The target was a DUF4160 domain-containing protein.

Target sequence: MPEISRFYGIVIKMFFKPKEHEPSHIHALYGEYVGIFDLQSMEMTEGDLPKKAQELIKEWLYKNQEELLKMWETQKLRKLPPL

Starting nanobody, numbered sequentially along the chain: EVQLVESGGGVVQPGGSLRLSCAASGFTSSNYAMYWYRQAAGIERELIASISYKGIILYVKSVKGRFTISRDNSENTMYLQMNSLRAEDTGLYYCAKRPFSRRGGRYILEEGKFYWGQGTLVTVSS

Backbone model:
């Protein structure tokens, strides 16, 4: 699972080519906490990240949503700038 | 053991309605995102709807406005109300869960694929 970005101790990852037509999403890791964020709503759909970390991730998602959706659709993943 | 059991499928005329159920066991479904998929003959399963652990609901365009996902936490059951059914809605309908677990109050992402039910068949024909 490639790392897409890293900021403030948060690591953003995206799965390669989901086999089951999964909703567009990213994984966010912060220490031992983990969360799944939906790329369309930019909300955490599952996980236990602290609220402050969720807010930083949402800010980063807002700035990068278009490129993330493109990467999801093409499965050509690359690193993106940190928050 | 995580188990998902779908029910409520059947034969219905175009324009009709069905309600599917997904009974979950081995986990508290309200702690997790849950998904509905369908599979027509000869094609891959496609996601049609999801509900997050907080109740945020997403639909794909082809079903938005016709299908409604909901959850009854006291029954540990997710539902899919399908209205205005069309021939292209024919297929095997599955509910699904990510390989997340909770231990000691923490979420653990497990390696592996989604957990799936056996599916329930929906046939829309005149």
């Amino acid at each position: 699972m490639p790392e897409i970005s890293r900021f403030y101790g948060i690591v953003i990852k995206m799965f390669f080519k989901p086999k089951e037509h999964e909703p567009s999403h990213i994984h966010a890791l912060y220490g031992e906490y983990v969360g799944i964020f939906d790329l369309q709503s930019m909300e955490m759909t599952e996980g236990d990240l602290p609220k402050k970390a969720q807010e930083l991730i949402k800010e980063w998602l807002y700035k990068n949503q278009e490129e993330l959706l493109k990467m999801w659709e093409t499965q050509k993943l690359r690193k993106l700038p940190p928050l | 053991e995580v188990q998902l059991v779908e029910s409520g499928g059947g034969v219905v005329q175009p324009g009709g309605s069905l309600r599917l159920s997904c009974a979950a066991s081995g986990f508290t479904s309200s702690n997790y995102a849950m998904y509905w998929y369908r599979q027509a003959a000869g094609i891959e399963r496609e996601l049609i709807a999801s509900i997050s652990y907080k109740g945020i609901i997403l639909y794909v365009k082809s079903v938005k406005g016709r299908f409604t996902i909901s959850r009854d936490n006291s029954e540990n059951t997710m539902y899919l109300q399908m209205n205005s059914l069309r021939a292209e809605d024919t297929g095997l309908y599955y509910c699904a869960k990510r390989p997340f677990s909770r231990r000691g109050g923490r979420y653990i992402l497990e390696e592996g694929k989604f957990y799936w039910g056996q599916g329930t068949l929906v046939t829309v024909s005149s």

All structures and outcomes here are computed predictions rather than measurements.

## Mutant 1: position 58

The edit was L to Y at position 58, a CDR2 site touching target D38. Against the target, this form was predicted to perform better than the starting design, and it became the baseline. The tyrosine met target E22 and P23 instead, and in this pose its broad ring may have outweighed contacts lost elsewhere.

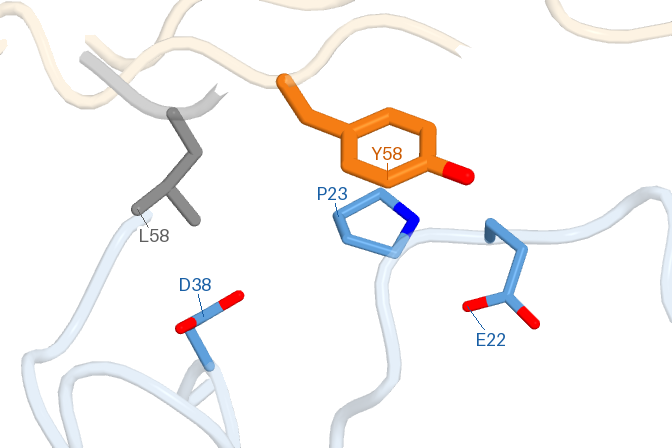
L to Y at position 58, with the old side chain gray, the new one orange and target E22, P23 and D38 blue. In every panel, a dashed line is a polar contact in that particular model; the text goes by what most predictions agree on, which may be fewer bonds.

## Mutant 2: positions 32 and 98

Y to F at position 32 (CDR1) accompanied R to V at position 98 (CDR3). The tyrosine grazed the target, while the arginine lay against target I36 and formed a salt bridge with E46. Calculations indicated that the pair strongly disfavored complex formation. No reliable pose emerged, so the lost charge pairing was only a suspected cause.

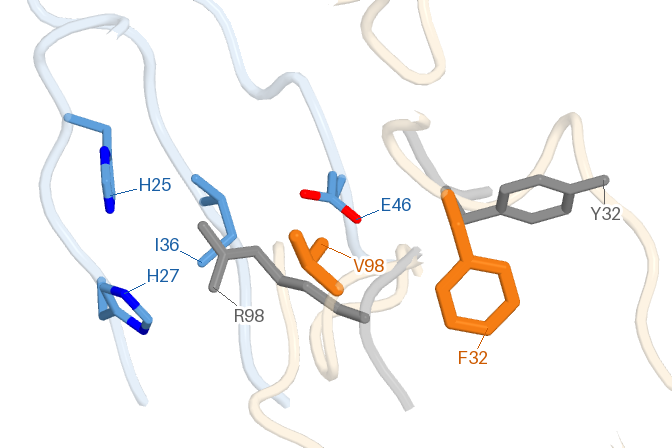
Both edits, at positions 32 and 98, overlaid on the baseline pose beside target H25, H27, I36 and E46.

## Mutant 3: position 56

I to V at position 56 shortened a CDR2 side chain resting on target E43 and T45. The predicted verdict was an impaired binder. Valine held no steady contact, suggesting that isoleucine's extra carbon supplied the necessary reach.

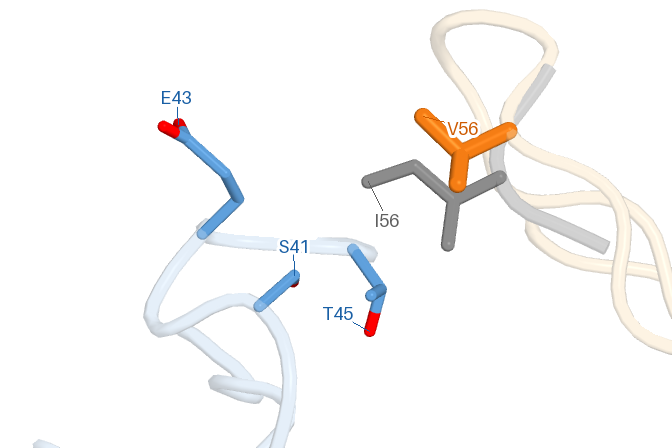
I to V at position 56, with target S41, E43 and T45.

## Mutant 4: position 52

S to N at position 52 altered a CDR2 contact with target T45. This form was predicted to perform far worse than the baseline. Asparagine still touched T45, but the pose shifted, and the loss of hydrogen bonds from binder N31 and Y35 to target G47 and E46 probably contributed.

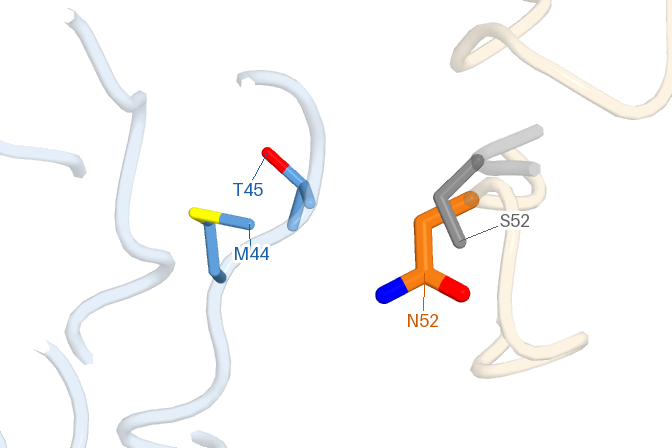
S to N at position 52, with target M44 and T45.

## Mutant 5: positions 52 and 100

S to F at position 52 came with F to I at position 100 (CDR3). The serine touched target T45, whereas the old phenylalanine had no steady partner. Calculations indicated that the pair favored complex formation, and both edits joined the baseline. In a shifted pose, binder F52 spanned target D38, E43 and T45, and binder I100 met target E46. Wider coverage of these strand residues probably helped, though this comparison could not separate the edits.

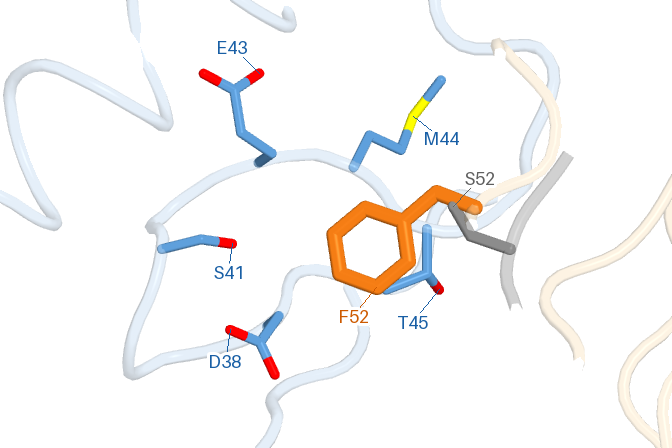
S to F at position 52, with target D38, S41, E43, M44 and T45.

## Mutant 6: position 53

Y to M at position 53 replaced a CDR2 residue that lay along target M44, T45 and E46, hydrogen-bonded backbone to backbone with T45. The computed verdict was a severely impaired binder. The pose moved and methionine engaged only target E46, suggesting that a flexible chain could not hold the strand as tyrosine had.

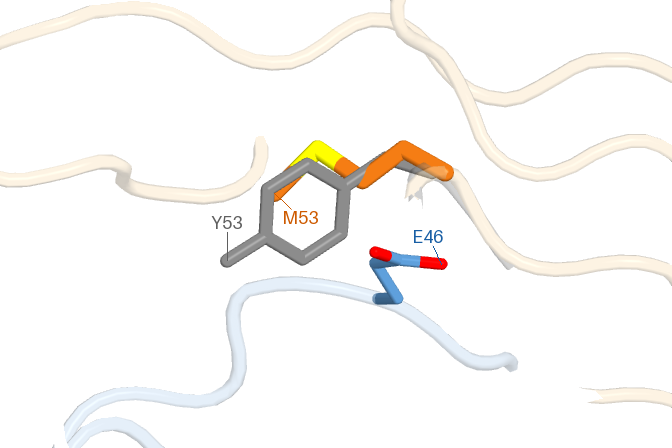
Y to M at position 53 beside target E46, with the old binder overlaid on the new pose.

## Mutant 7: positions 53 and 58

Y to F at position 53 removed a hydroxyl beside target M44 through E46, and Y to L at position 58 replaced a ring now without a steady partner. This form was predicted to fall far below the baseline. It yielded no dependable pose, so contacts could not explain the result.

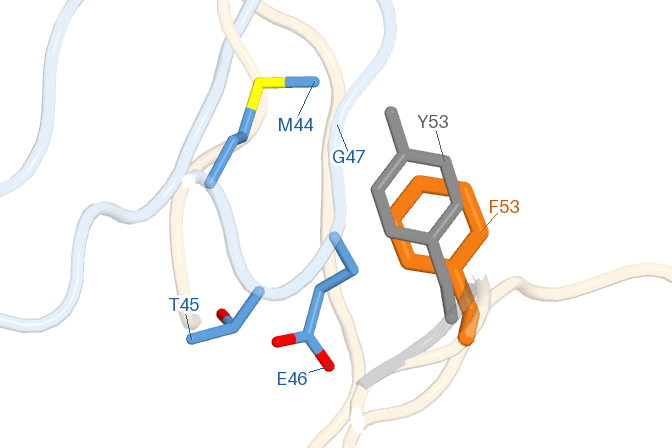
Y to F at position 53, overlaid on the baseline pose beside target M44 through G47.

## Mutant 8: positions 53 and 109

Y to K at position 53 was paired with L to I at position 109 (CDR3). The tyrosine covered target M44 through E46, and the leucine touched target H27, V34 and I36. In the calculations, complex formation was strongly disfavored. Lysine gave up the ring's contacts for a hydrogen bond to the target's G47 backbone, while isoleucine lost target I36. Either loss could have mattered.

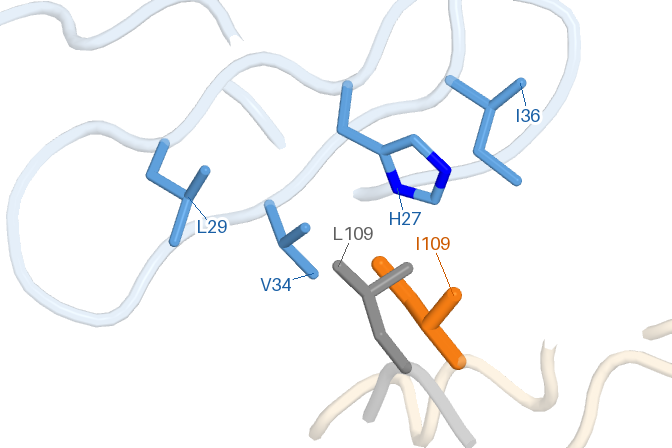
L to I at position 109, with target H27, L29, V34 and I36.

## Mutant 9: positions 53 and 107

Y to F at position 53 came with Y to L at position 107 (CDR3). The first tyrosine covered target M44 through E46; the second covered E46 through D48, its backbone hydrogen-bonded to D48. The predicted verdict was a much poorer binder. Phenylalanine merely brushed the target and leucine kept only E46, which probably loosened the hold on this whole segment.

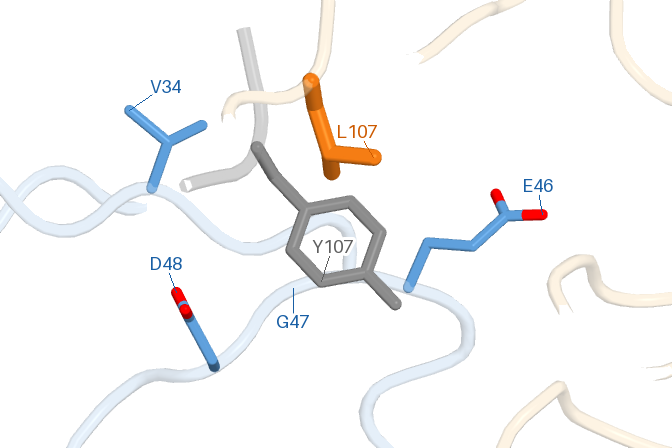
Y to L at position 107, with target V34, E46, G47 and D48.

## Mutant 10: positions 113 and 114

The CDR3 edits were K to Y at position 113 and F to R at position 114. The lysine formed a salt bridge with target E20, and the phenylalanine rested on target E22 and P23. Predicted performance was far worse than the baseline's. Tyrosine met target K19, while arginine scarcely engaged the acidic loop despite its complementary charge. The lost salt bridge and ring packing were both plausible causes.

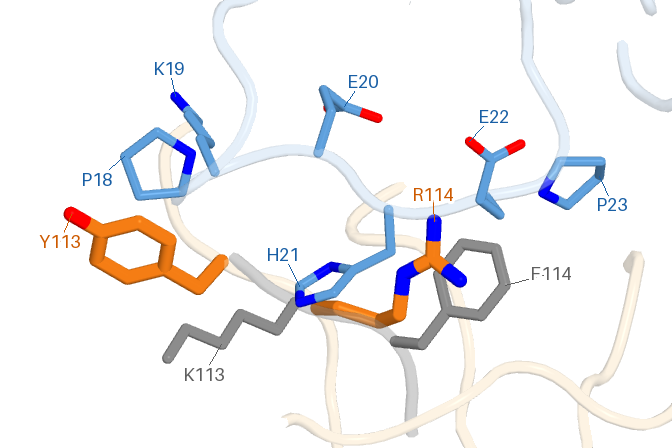
K to Y at position 113 and F to R at position 114, with target P18 through P23.

## Mutant 11: position 107

Y to W at position 107 enlarged the ring lying over target E46 through D48. Calculations indicated that this strongly disfavored complex formation. Tryptophan kept those neighbors but lost the backbone hydrogen bond to D48, and binder L109 left target V34 and I36. The larger ring apparently unsettled the surrounding loop.

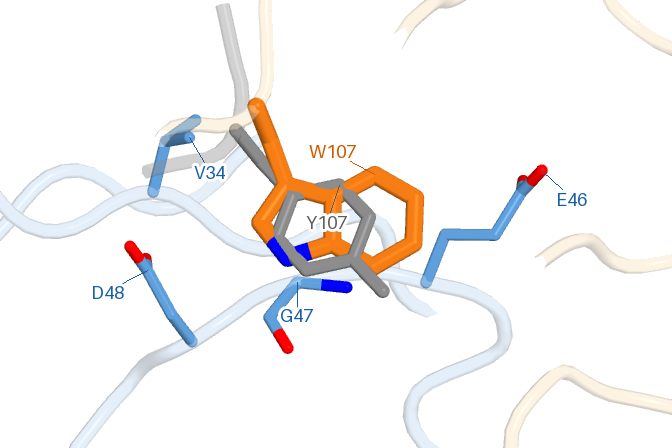
Y to W at position 107, with target V34, E46, G47 and D48.

## Mutant 12: positions 107 and 113

Y to L at position 107 and K to Y at position 113 replaced the partners of target E46 through D48 and of target E20, respectively. The modelled verdict was a greatly impaired binder. Leucine touched target I36, E46 and G47, and tyrosine touched target K19. Losing the polar links to D48 and E20 probably contributed, as did binder Y53's reduced packing.

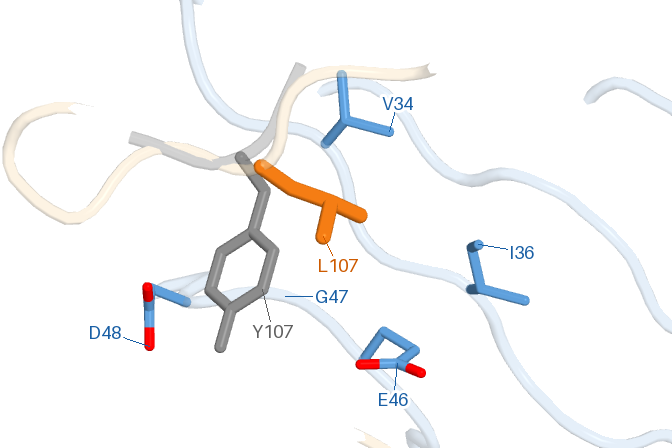
Y to L at position 107, with target V34, I36 and E46 through D48.

## Mutant 13: position 52

F to S at position 52 removed the ring spanning target D38, E43 and T45. This form was expected to bind far worse than the baseline. Serine kept only T45, the pose shifted, and binder Y37 lost target H21. Because binder I100 remained, this comparison isolated the value of F52, which probably steadied the binder's orientation.

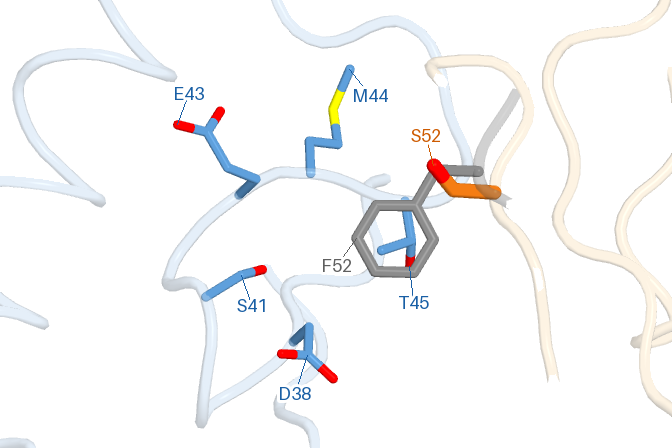
F to S at position 52, with target D38, S41, E43, M44 and T45.

## Mutant 14: positions 53 and 107

Y to K at position 53 and Y to Q at position 107 put flexible polar chains in place of both rings along target M44 through D48. By calculation, complex formation was heavily disfavored. No trustworthy pose resulted, leaving lost aromatic packing as a plausible but unconfirmed explanation.

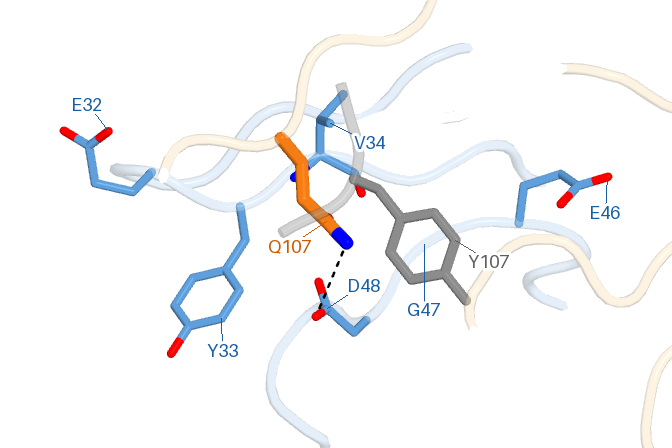
Y to Q at position 107, with target E32 through V34 and E46 through D48.

## Mutant 15: positions 52 and 100

F to H at position 52 accompanied I to N at position 100. The phenylalanine touched target D38, E43 and T45, and the isoleucine touched target E46. The predicted verdict was a far weaker binder. Histidine retained only T45, while asparagine hydrogen-bonded to E46, a bond that apparently could not repay the lost nonpolar packing.

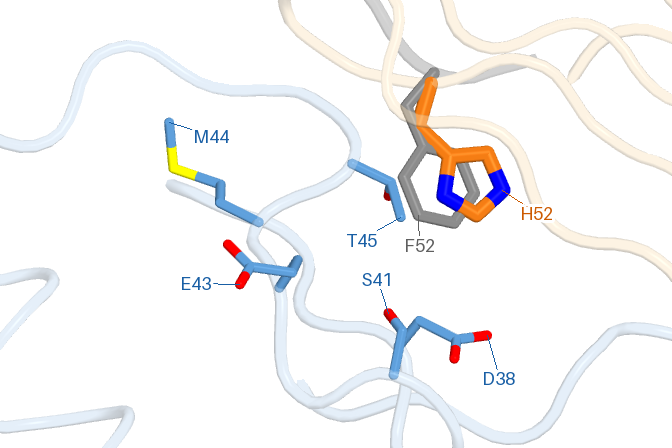
F to H at position 52, with target D38, S41, E43, M44 and T45.

## Mutant 16: positions 107 and 113

Y to S at position 107 removed the ring over target E46 through D48, and K to R at position 113 exchanged the cation paired with target E20. This form was predicted to perform far worse than the baseline. Its pose was too uncertain to explain why, although removing the ring was the more drastic chemical change.

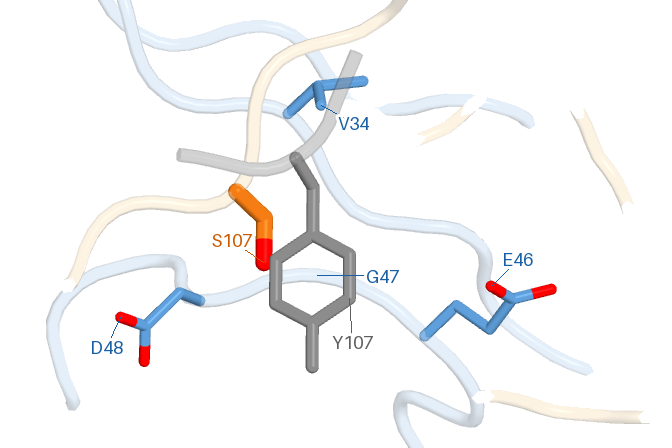
Y to S at position 107, with target V34, E46, G47 and D48.

## Mutant 17: positions 29 and 58

S to I at position 29 (CDR1) came with Y to L at position 58. Neither old residue had a steady target contact. Calculations indicated that the pair favored complex formation, and both edits entered the baseline. Leucine met target S41, while isoleucine found no lasting partner. Leucine may have suited the pose adopted since mutant 5, but an indirect effect of position 29 could not be excluded.

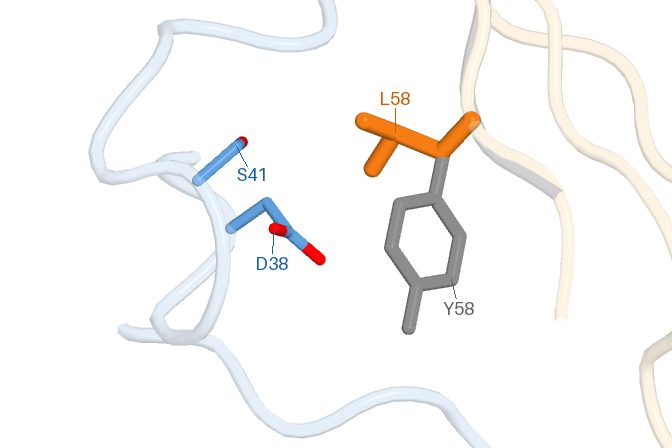
Y to L at position 58, with target D38 and S41.

## Mutant 18: positions 33 and 53

A to N at position 33 (CDR1) accompanied Y to L at position 53. The alanine touched target T45 and hydrogen-bonded through its backbone to E46, while the tyrosine covered target M44 through E46. The computed verdict was a severely impaired binder. With no credible pose, crowding at position 33 and loss of the ring both remained conjectures.

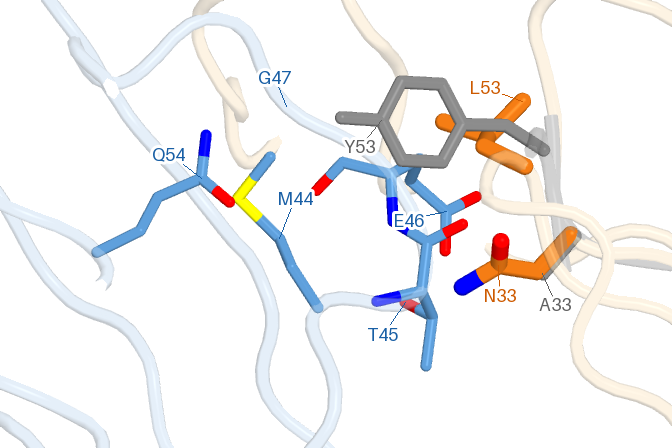
A to N at position 33 and Y to L at position 53, overlaid on the baseline pose beside target M44 through G47 and Q54.

## What the predictions favored

Mutant 17 was the best design, predicted to bind far better than the start. It differed by S to I at position 29, S to F at position 52 and F to I at position 100, with position 58 back at leucine.

Final sequence: EVQLVESGGGVVQPGGSLRLSCAASGFTISNYAMYWYRQAAGIERELIASIFYKGIILYVKSVKGRFTISRDNSENTMYLQMNSLRAEDTGLYYCAKRPISRRGGRYILEEGKFYWGQGTLVTVSS

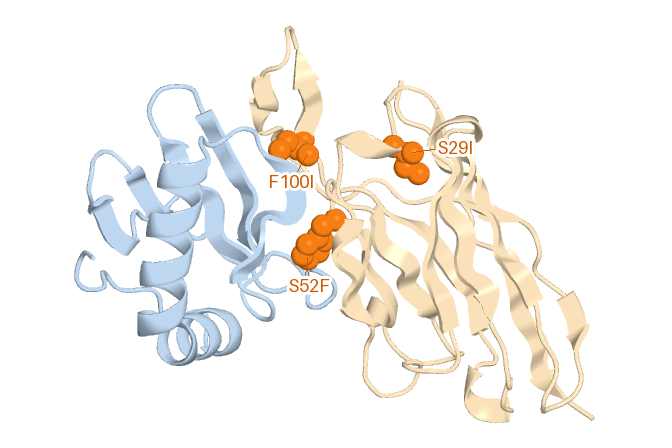
The final complex, with the target pale blue, the binder pale orange and side chains that differ from the start as orange spheres.

Although the site was rich in acidic residues, the predictions favored well-fitted aromatic rings along target E43 through D48, supported by backbone hydrogen bonds. Single edits gave the clearest case for binder F52, Y53 and Y107, and for the reach of I56. Paired edits gave weaker support for a small residue at binder position 33, arginine at 98, lysine at 113 and nonpolar side chains at 100, 109 and 114. The preference at position 58 appeared to depend on the pose.

The predictions argued against small or polar residues at binder position 52, a shorter chain at 56, and replacing either Y53 or Y107. Even mutants that kept an aromatic ring at those two sites fared far worse, suggesting that this target rewarded tyrosine's particular fit more than bulk or hydrophobicity alone.